Student: The target is a Myb-like domain-containing protein from Asteroideae.

Target sequence: MASSSNWTWEQNKAFENSLVAYNNDPDRFQKIAKLLGKTVEDVKLHYQNLVDDVKAIEEGKVPLPNYKGGDAQECNKKK

Starting nanobody, numbered sequentially along the chain: QVQLVESGGGMVQPGGSLRLSCAASGFTFDGFPMSWVRRAPGKGPEWVSVITKFGALTSYADSVEGRFTISRDNAKNTLYLQMNSLKPEDTALYYCARINREGRRFIADYWGQGTQVTVSS

Tutor: Every structure and outcome here is a prediction, and none rests on a binding measurement.

Student: The first candidate changes the binder's aspartate 30 to asparagine, phenylalanine 106 to valine, aspartate 109 to phenylalanine and tyrosine 110 to phenylalanine. What happens?

Tutor: It is predicted to bind far more weakly than the start. Originally, Asp30 in CDR1 rests against target Trp9. In CDR3, Phe106 covers target Asp53, Ala56 and Ile57, Tyr110 meets target Lys77, and Asp109 has no steady partner. Valine may cover that helix poorly, but the candidate has no reliable placement, so its contacts are unknown.

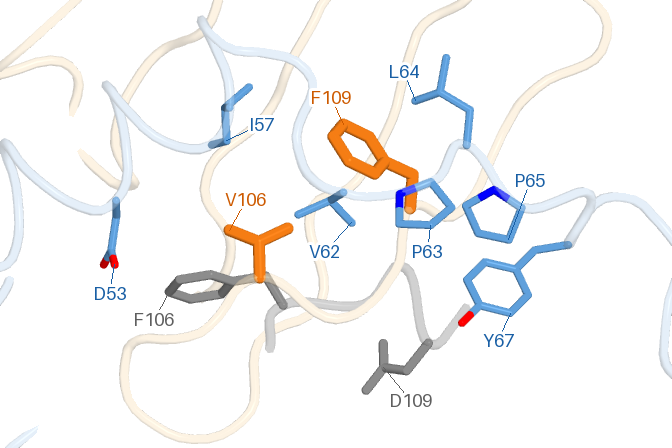
Phenylalanine 106 to valine and aspartate 109 to phenylalanine near target Asp53, Ile57 and Leu64, with old side chains gray, new ones orange and target residues blue. Only one of the repeated predictions is pictured each time, with dashes for its possible hydrogen bonds; the discussion ignores those that don't recur across predictions.

Student: What about aspartate 30 to lysine, threonine 52 to serine, phenylalanine 54 to leucine and serine 59 to glycine?

Tutor: These are predicted to destabilize the complex greatly. In the starting CDR2, Thr52 hydrogen-bonds to target Glu16 and touches Leu50, Phe54 lies against target Trp9, Asn12, Lys13 and Glu16, and Ser59 hydrogen-bonds to target Glu58. No dependable arrangement emerges, but smaller side chains plausibly sacrifice packing, and glycine has no hydroxyl to offer.

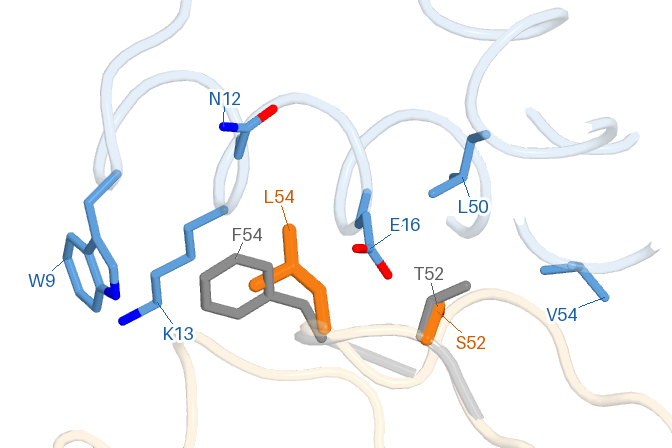
Phenylalanine 54 to leucine and threonine 52 to serine, overlaid on the earlier pose beside target Trp9, Glu16 and Leu50.

Student: And aspartate 30 to glycine with threonine 52 to glutamine?

Tutor: That pair comes out behind in the prediction. Glycine removes the side chain that meets target Trp9, and glutamine may be too long to reproduce threonine's bond to target Glu16. The new geometry is too uncertain to tell.

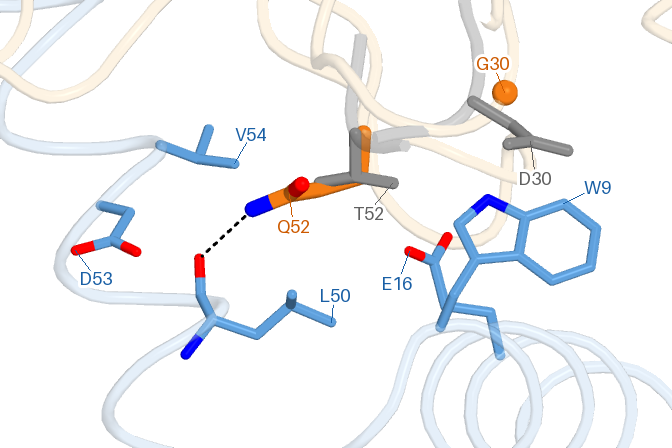
Threonine 52 to glutamine and aspartate 30 to glycine, with target Trp9, Glu16 and Leu50.

Student: How about threonine 52 to isoleucine, phenylalanine 54 to arginine, alanine 56 to tyrosine and alanine 108 to lysine?

Tutor: Predicted binding is much weaker. The binder's Ala56 sits against target Glu16 and Leu19, bonding to that glutamate through its backbone, while Ala108 only grazes target Val62 and Pro63. The candidate's position is unresolved; losing a hydroxyl and adding bulk may disturb CDR2's fit around the glutamate.

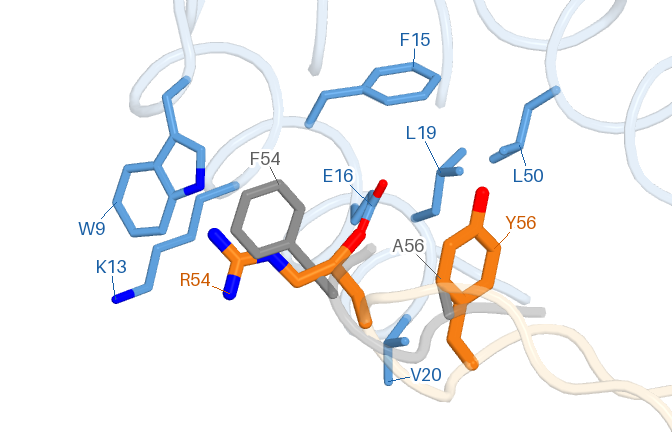
Phenylalanine 54 to arginine and alanine 56 to tyrosine, with target Trp9, Glu16 and Leu19.

Student: What does alanine 56 to lysine do alongside isoleucine 99 to phenylalanine?

Tutor: Together they are predicted to destabilize the complex severely. Ile99 in CDR3 normally touches target Ile57, and binder Ala56 lies close against the helix bearing Glu16. Either larger replacement could crowd its site, though no trustworthy structure shows this.

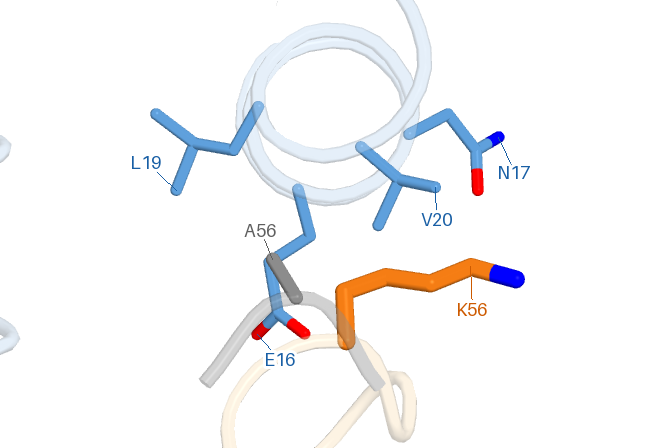
Alanine 56 to lysine, with target Glu16, Leu19 and Val20.

Student: Suppose we change phenylalanine 54 to glutamate and alanine 56 to valine.

Tutor: The candidate falls far behind in the prediction. It trades a broad aromatic contact for a negative charge near target Glu16. Repulsion and lost packing are reasonable guesses, since the binder finds no clear placement.

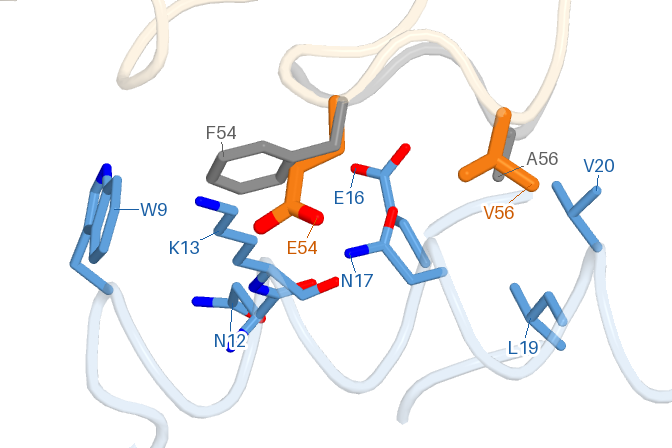
Phenylalanine 54 to glutamate and alanine 56 to valine, overlaid on the earlier pose beside target Trp9, Glu16 and Leu19.

Student: What about leucine 57 to tyrosine alone?

Tutor: This substitution is predicted to weaken binding sharply. Leu57 in CDR2 nestles among target Leu50, Val51 and Val54. Tyrosine's contacts cannot be assigned, but its long, rigid ring and polar tip probably suit that aliphatic patch poorly.

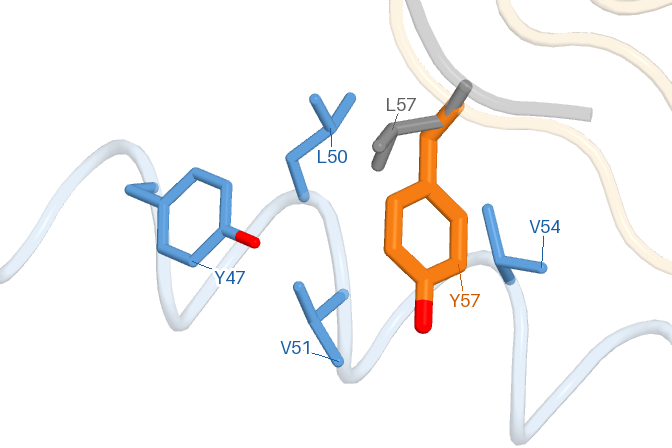
Leucine 57 to tyrosine, with target Tyr47, Leu50, Val51 and Val54.

Student: And leucine 57 to valine, with threonine 52 to arginine?

Tutor: It comes out far behind in the prediction, so the start remains the current lead. Valine may fall short of the hydrophobic patch. Arginine could in principle pair with target Glu16, yet may not fit threonine's space. The modelled complex is too uncertain to check either idea.

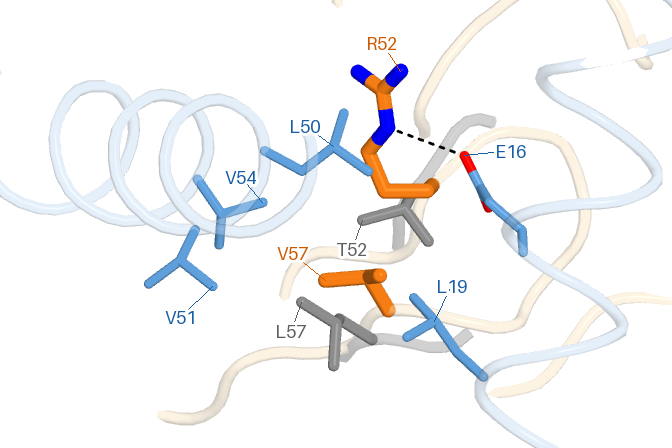
Threonine 52 to arginine and leucine 57 to valine, with target Glu16, Leu50 and Val54.

Student: What happens with alanine 56 to glycine and phenylalanine 106 to leucine?

Tutor: This candidate is predicted to bind more tightly and becomes the current lead. Gly56 keeps the backbone bond to target Glu16 while giving up alanine's packing. Leu106 still meets target Asp53 and Ile57, but no longer target Ala56. Those losses do not explain the gain. Glycine may ease the CDR2 turn, though neither substitution can be credited separately.

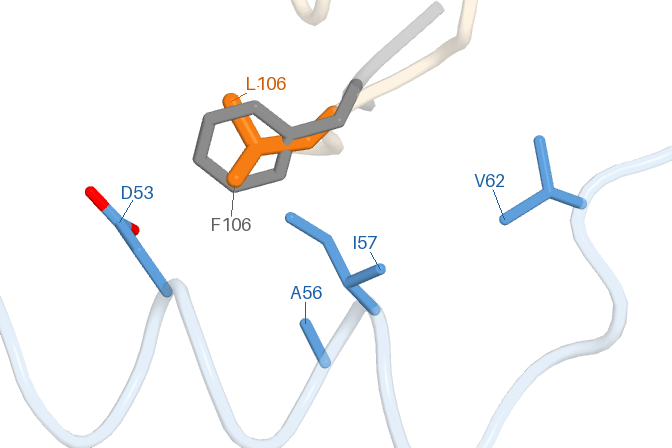
Phenylalanine 106 to leucine, with target Asp53, Ala56 and Ile57.

Student: From there, what does leucine 106 to tryptophan do?

Tutor: It is predicted to stabilize the complex, and is carried forward with Gly56. Trp106 reaches target Ala56 as well as Asp53 and Ile57, suggesting that its broad ring covers this helix face better than leucine. The binder also shifts: its Pro33, Pro45 and Trp111 gain contact with target Ile57, Val62 and Pro63, respectively. Meanwhile, Trp47 leaves target Ile57, and Arg101 loses its salt bridge to target Asp53.

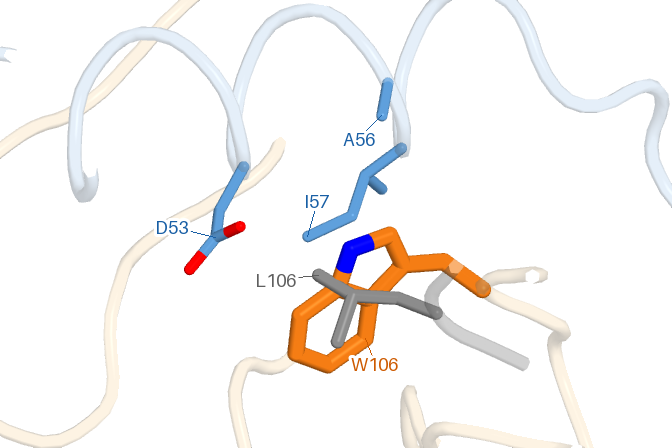
Leucine 106 to tryptophan, with target Asp53, Ala56 and Ile57.

Student: How do proline 33 to valine and glycine 56 to methionine fare?

Tutor: They land far behind the current lead in the prediction. Pro33 touches target Ile57 and may help shape CDR1, while methionine adds bulk where the backbone approaches target Glu16. Either could matter, as no convincing binding arrangement appears.

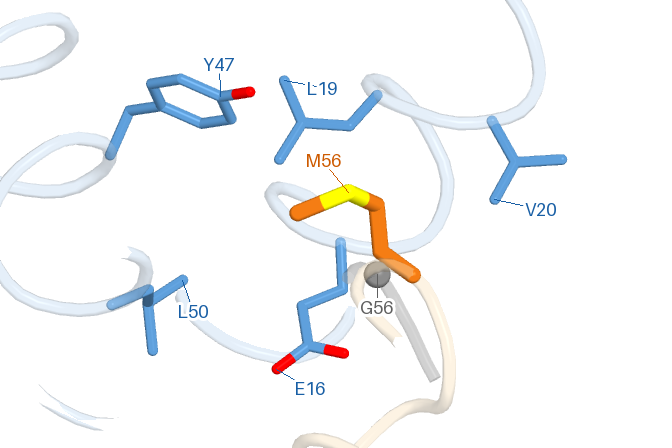
Glycine 56 to methionine, with target Glu16, Leu19 and Val20.

Student: What about phenylalanine 54 to arginine by itself?

Tutor: That alone is predicted to destabilize the complex greatly. Arginine's contacts are unresolved, but a flexible, charged chain probably cannot replace the ring lying across target Trp9, Asn12, Lys13 and Glu16, even with a glutamate nearby.

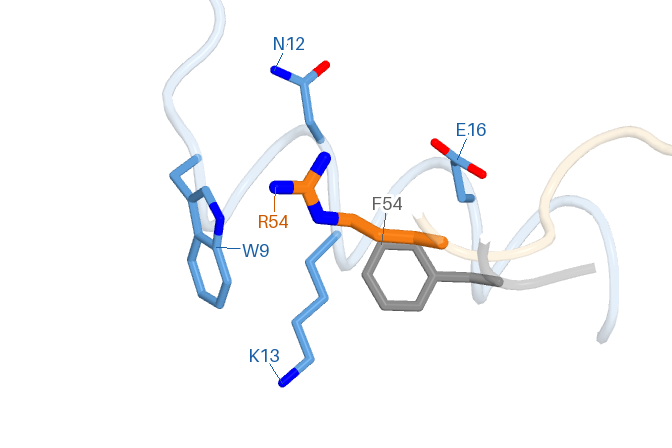
Phenylalanine 54 to arginine, with target Trp9, Asn12, Lys13 and Glu16.

Student: And proline 33 to arginine with threonine 52 to glutamine?

Tutor: Much weaker binding is predicted. Arg33 exchanges proline's contact with target Ile57 for a salt bridge to Asp53. Gln52 bonds to the backbone of target Leu50 and touches Leu50 and Val54, but lacks threonine's bond to target Glu16. As the binder moves, Leu57 trades target Val54 for Tyr47, and Ser59 loses its bond to target Glu58. The new polar contacts apparently fail to repay what is displaced.

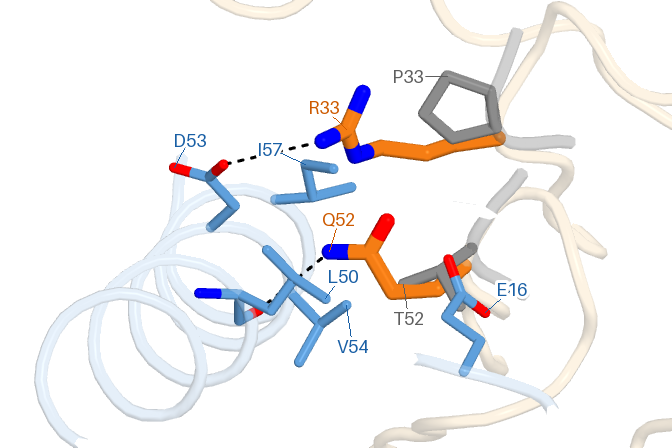
Threonine 52 to glutamine and proline 33 to arginine, with target Glu16, Leu50 and Asp53.

Student: What follows from proline 33 to tryptophan and phenylalanine 54 to asparagine?

Tutor: The prediction puts this candidate far behind. Small, polar asparagine is unlikely to match phenylalanine's packing around target Trp9, and tryptophan might crowd target Ile57. Without a credible pose, both remain conjectures.

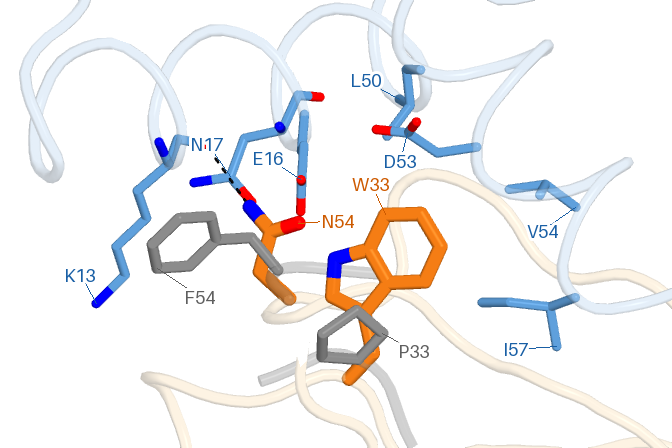
Phenylalanine 54 to asparagine and proline 33 to tryptophan, with target Lys13, Glu16 and Ile57.

Student: How about threonine 52 to isoleucine and phenylalanine 54 to isoleucine?

Tutor: They are predicted to destabilize the complex heavily. Isoleucine is branched like threonine but has no hydroxyl for target Glu16, and it lacks phenylalanine's flat face. The placement is uncertain, but hydrophobicity alone seems insufficient for this pair of sites.

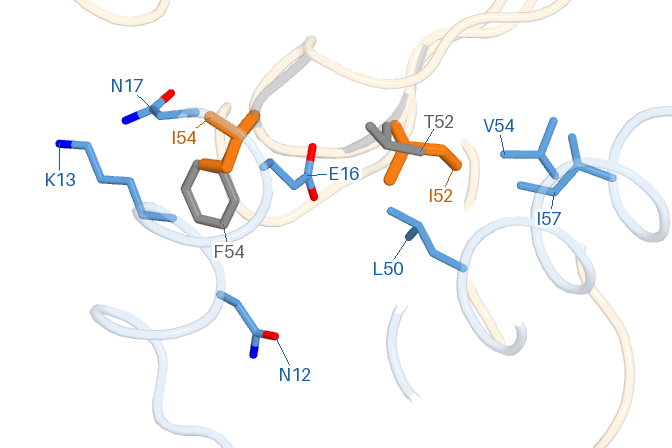
Phenylalanine 54 to isoleucine and threonine 52 to isoleucine, overlaid on the earlier pose beside target Lys13, Glu16 and Leu50.

Student: Consider threonine 52 to methionine, glycine 56 to arginine, leucine 57 to isoleucine and arginine 101 to lysine.

Tutor: This set is predicted to bind far more weakly. In the current lead, Arg101 merely brushes target Asp53, whereas Thr52 and Gly56 bond to target Glu16 and Leu57 contacts target Leu19, Leu50, Val51 and Val54. That makes the CDR2 substitutions likelier causes, although their new contacts are unknown.

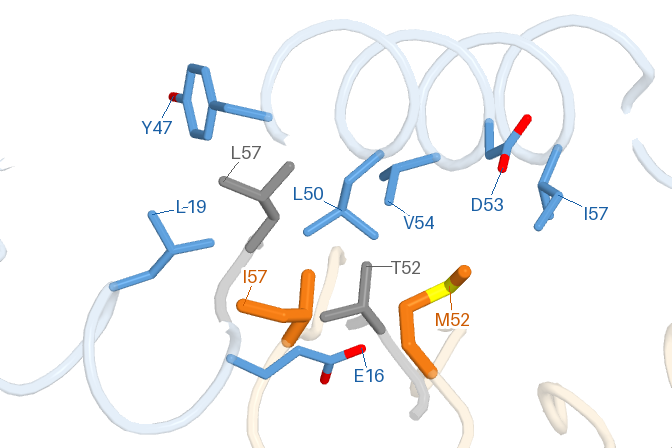
Leucine 57 to isoleucine and threonine 52 to methionine, with target Glu16, Leu19 and Leu50.

Student: What about proline 33 to phenylalanine and isoleucine 99 to arginine?

Tutor: They come out about level in the prediction, so the current lead stays. Both residues keep contact with target Ile57, Phe33 adding target Asp53 and Arg99 adding target Pro63. A shift restores Arg101's salt bridge but separates binder Val37 from target Val62. Gains and costs may cancel.

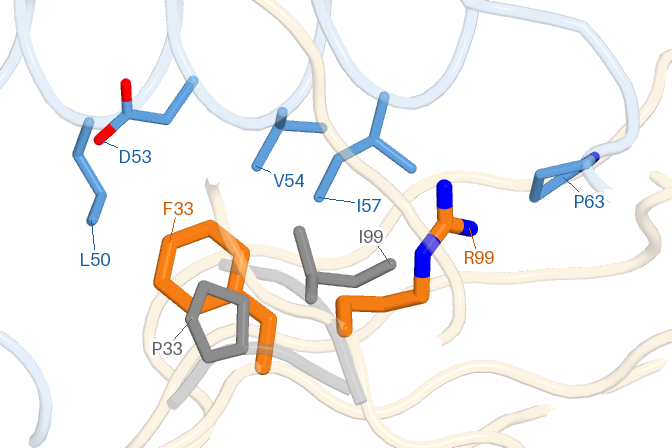
Proline 33 to phenylalanine and isoleucine 99 to arginine, with target Asp53, Ile57 and Pro63.

Student: And phenylalanine 54 to methionine, glycine 56 to alanine, leucine 57 to aspartate and tyrosine 110 to phenylalanine?

Tutor: A large destabilization is predicted. No reliable complex emerges, but aspartate would put a charge against the target's hydrophobic patch, and methionine removes the ring beside target Trp9. The others seem milder: alanine is the starting residue, and Tyr110 only skims target Asn76.

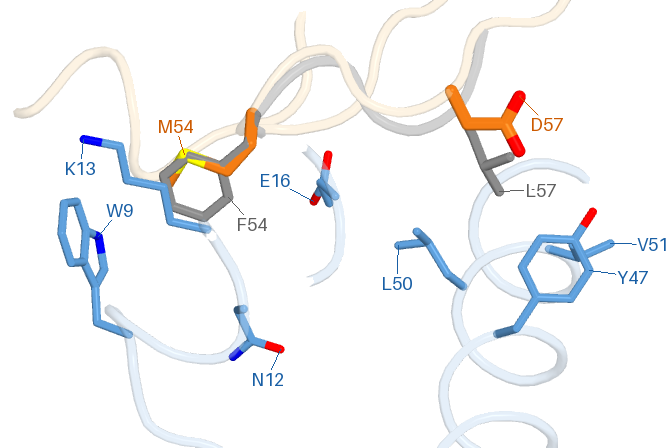
Phenylalanine 54 to methionine and leucine 57 to aspartate, overlaid on the earlier pose beside target Trp9, Leu50 and Val51.

Student: What happens with aspartate 30 to serine, glycine 31 to aspartate, proline 33 to phenylalanine and isoleucine 99 to glutamate?

Tutor: The candidate comes out ahead in the prediction and becomes the current lead. Ser30 keeps the packing against target Trp9 and adds a hydrogen bond to it, while Asp31, previously without a partner, just grazes it. Phe33 extends from target Ile57 to Leu50 and Asp53, and Glu99 still touches target Ile57. The binder shifts, regaining Arg101's salt bridge while losing framework contacts with target Val62 and Pro63. A better CDR1 fit may explain the gain, but no substitution is isolated.

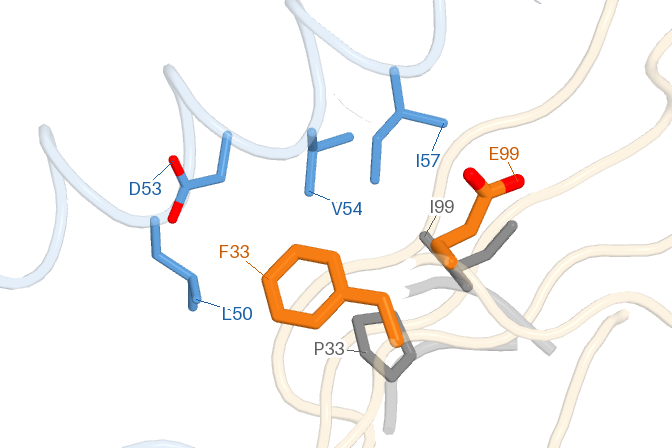
Proline 33 to phenylalanine and isoleucine 99 to glutamate, with target Leu50, Asp53 and Ile57.

Student: Which design is best overall?

Tutor: That candidate, which is predicted to bind far more tightly than the start, with a confidently modelled interface. It carries Ser30, Asp31, Phe33, Gly56, Glu99 and Trp106.

Its sequence: QVQLVESGGGMVQPGGSLRLSCAASGFTFSDFFMSWVRRAPGKGPEWVSVITKFGGLTSYADSVEGRFTISRDNAKNTLYLQMNSLKPEDTALYYCARENREGRRWIADYWGQGTQVTVSS

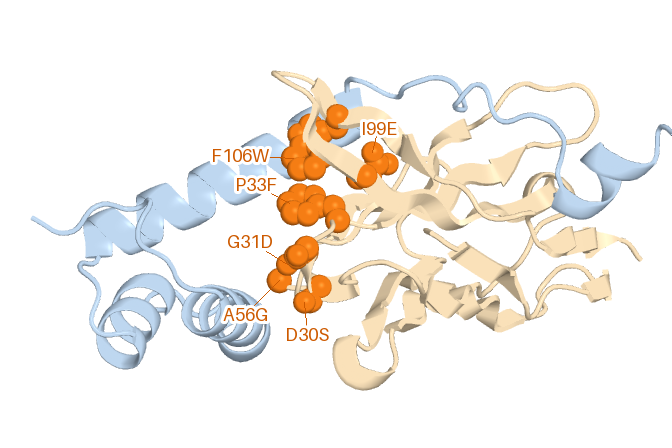
The whole final complex, with the target pale blue, the binder pale orange and side chains that differ from the start as orange spheres.

Student: So what does this target want from a binder?

Tutor: The predictions favor a CDR2 fitted closely around target Glu16, with hydrogen bonds from Thr52 and the backbone of binder residues 54 to 56. They favor a small hydroxyl-bearing side chain at 52, phenylalanine's ring at 54, minimal bulk at 56, and leucine at 57 against target Leu50, Val51 and Val54.

Around target Asp53 and Ile57, they favor aromatic cover from Trp106 and, less certainly, Phe33. The best model also has Ser30 bonded to target Trp9, Ser59 bonded to target Glu58, and framework Pro45, Trp47 and Trp111 against the target's loop. Binder position 99 appears tolerant of different chemistry, and Arg101's salt bridge seems dispensable.

The clearest things to avoid are arginine at binder position 54 and tyrosine at 57, each predicted to weaken binding greatly on its own. Replacing Thr52, enlarging residue 56 beyond alanine, and other replacements of Phe54 or Leu57 also look unfavorable, though that evidence comes only from combined substitutions.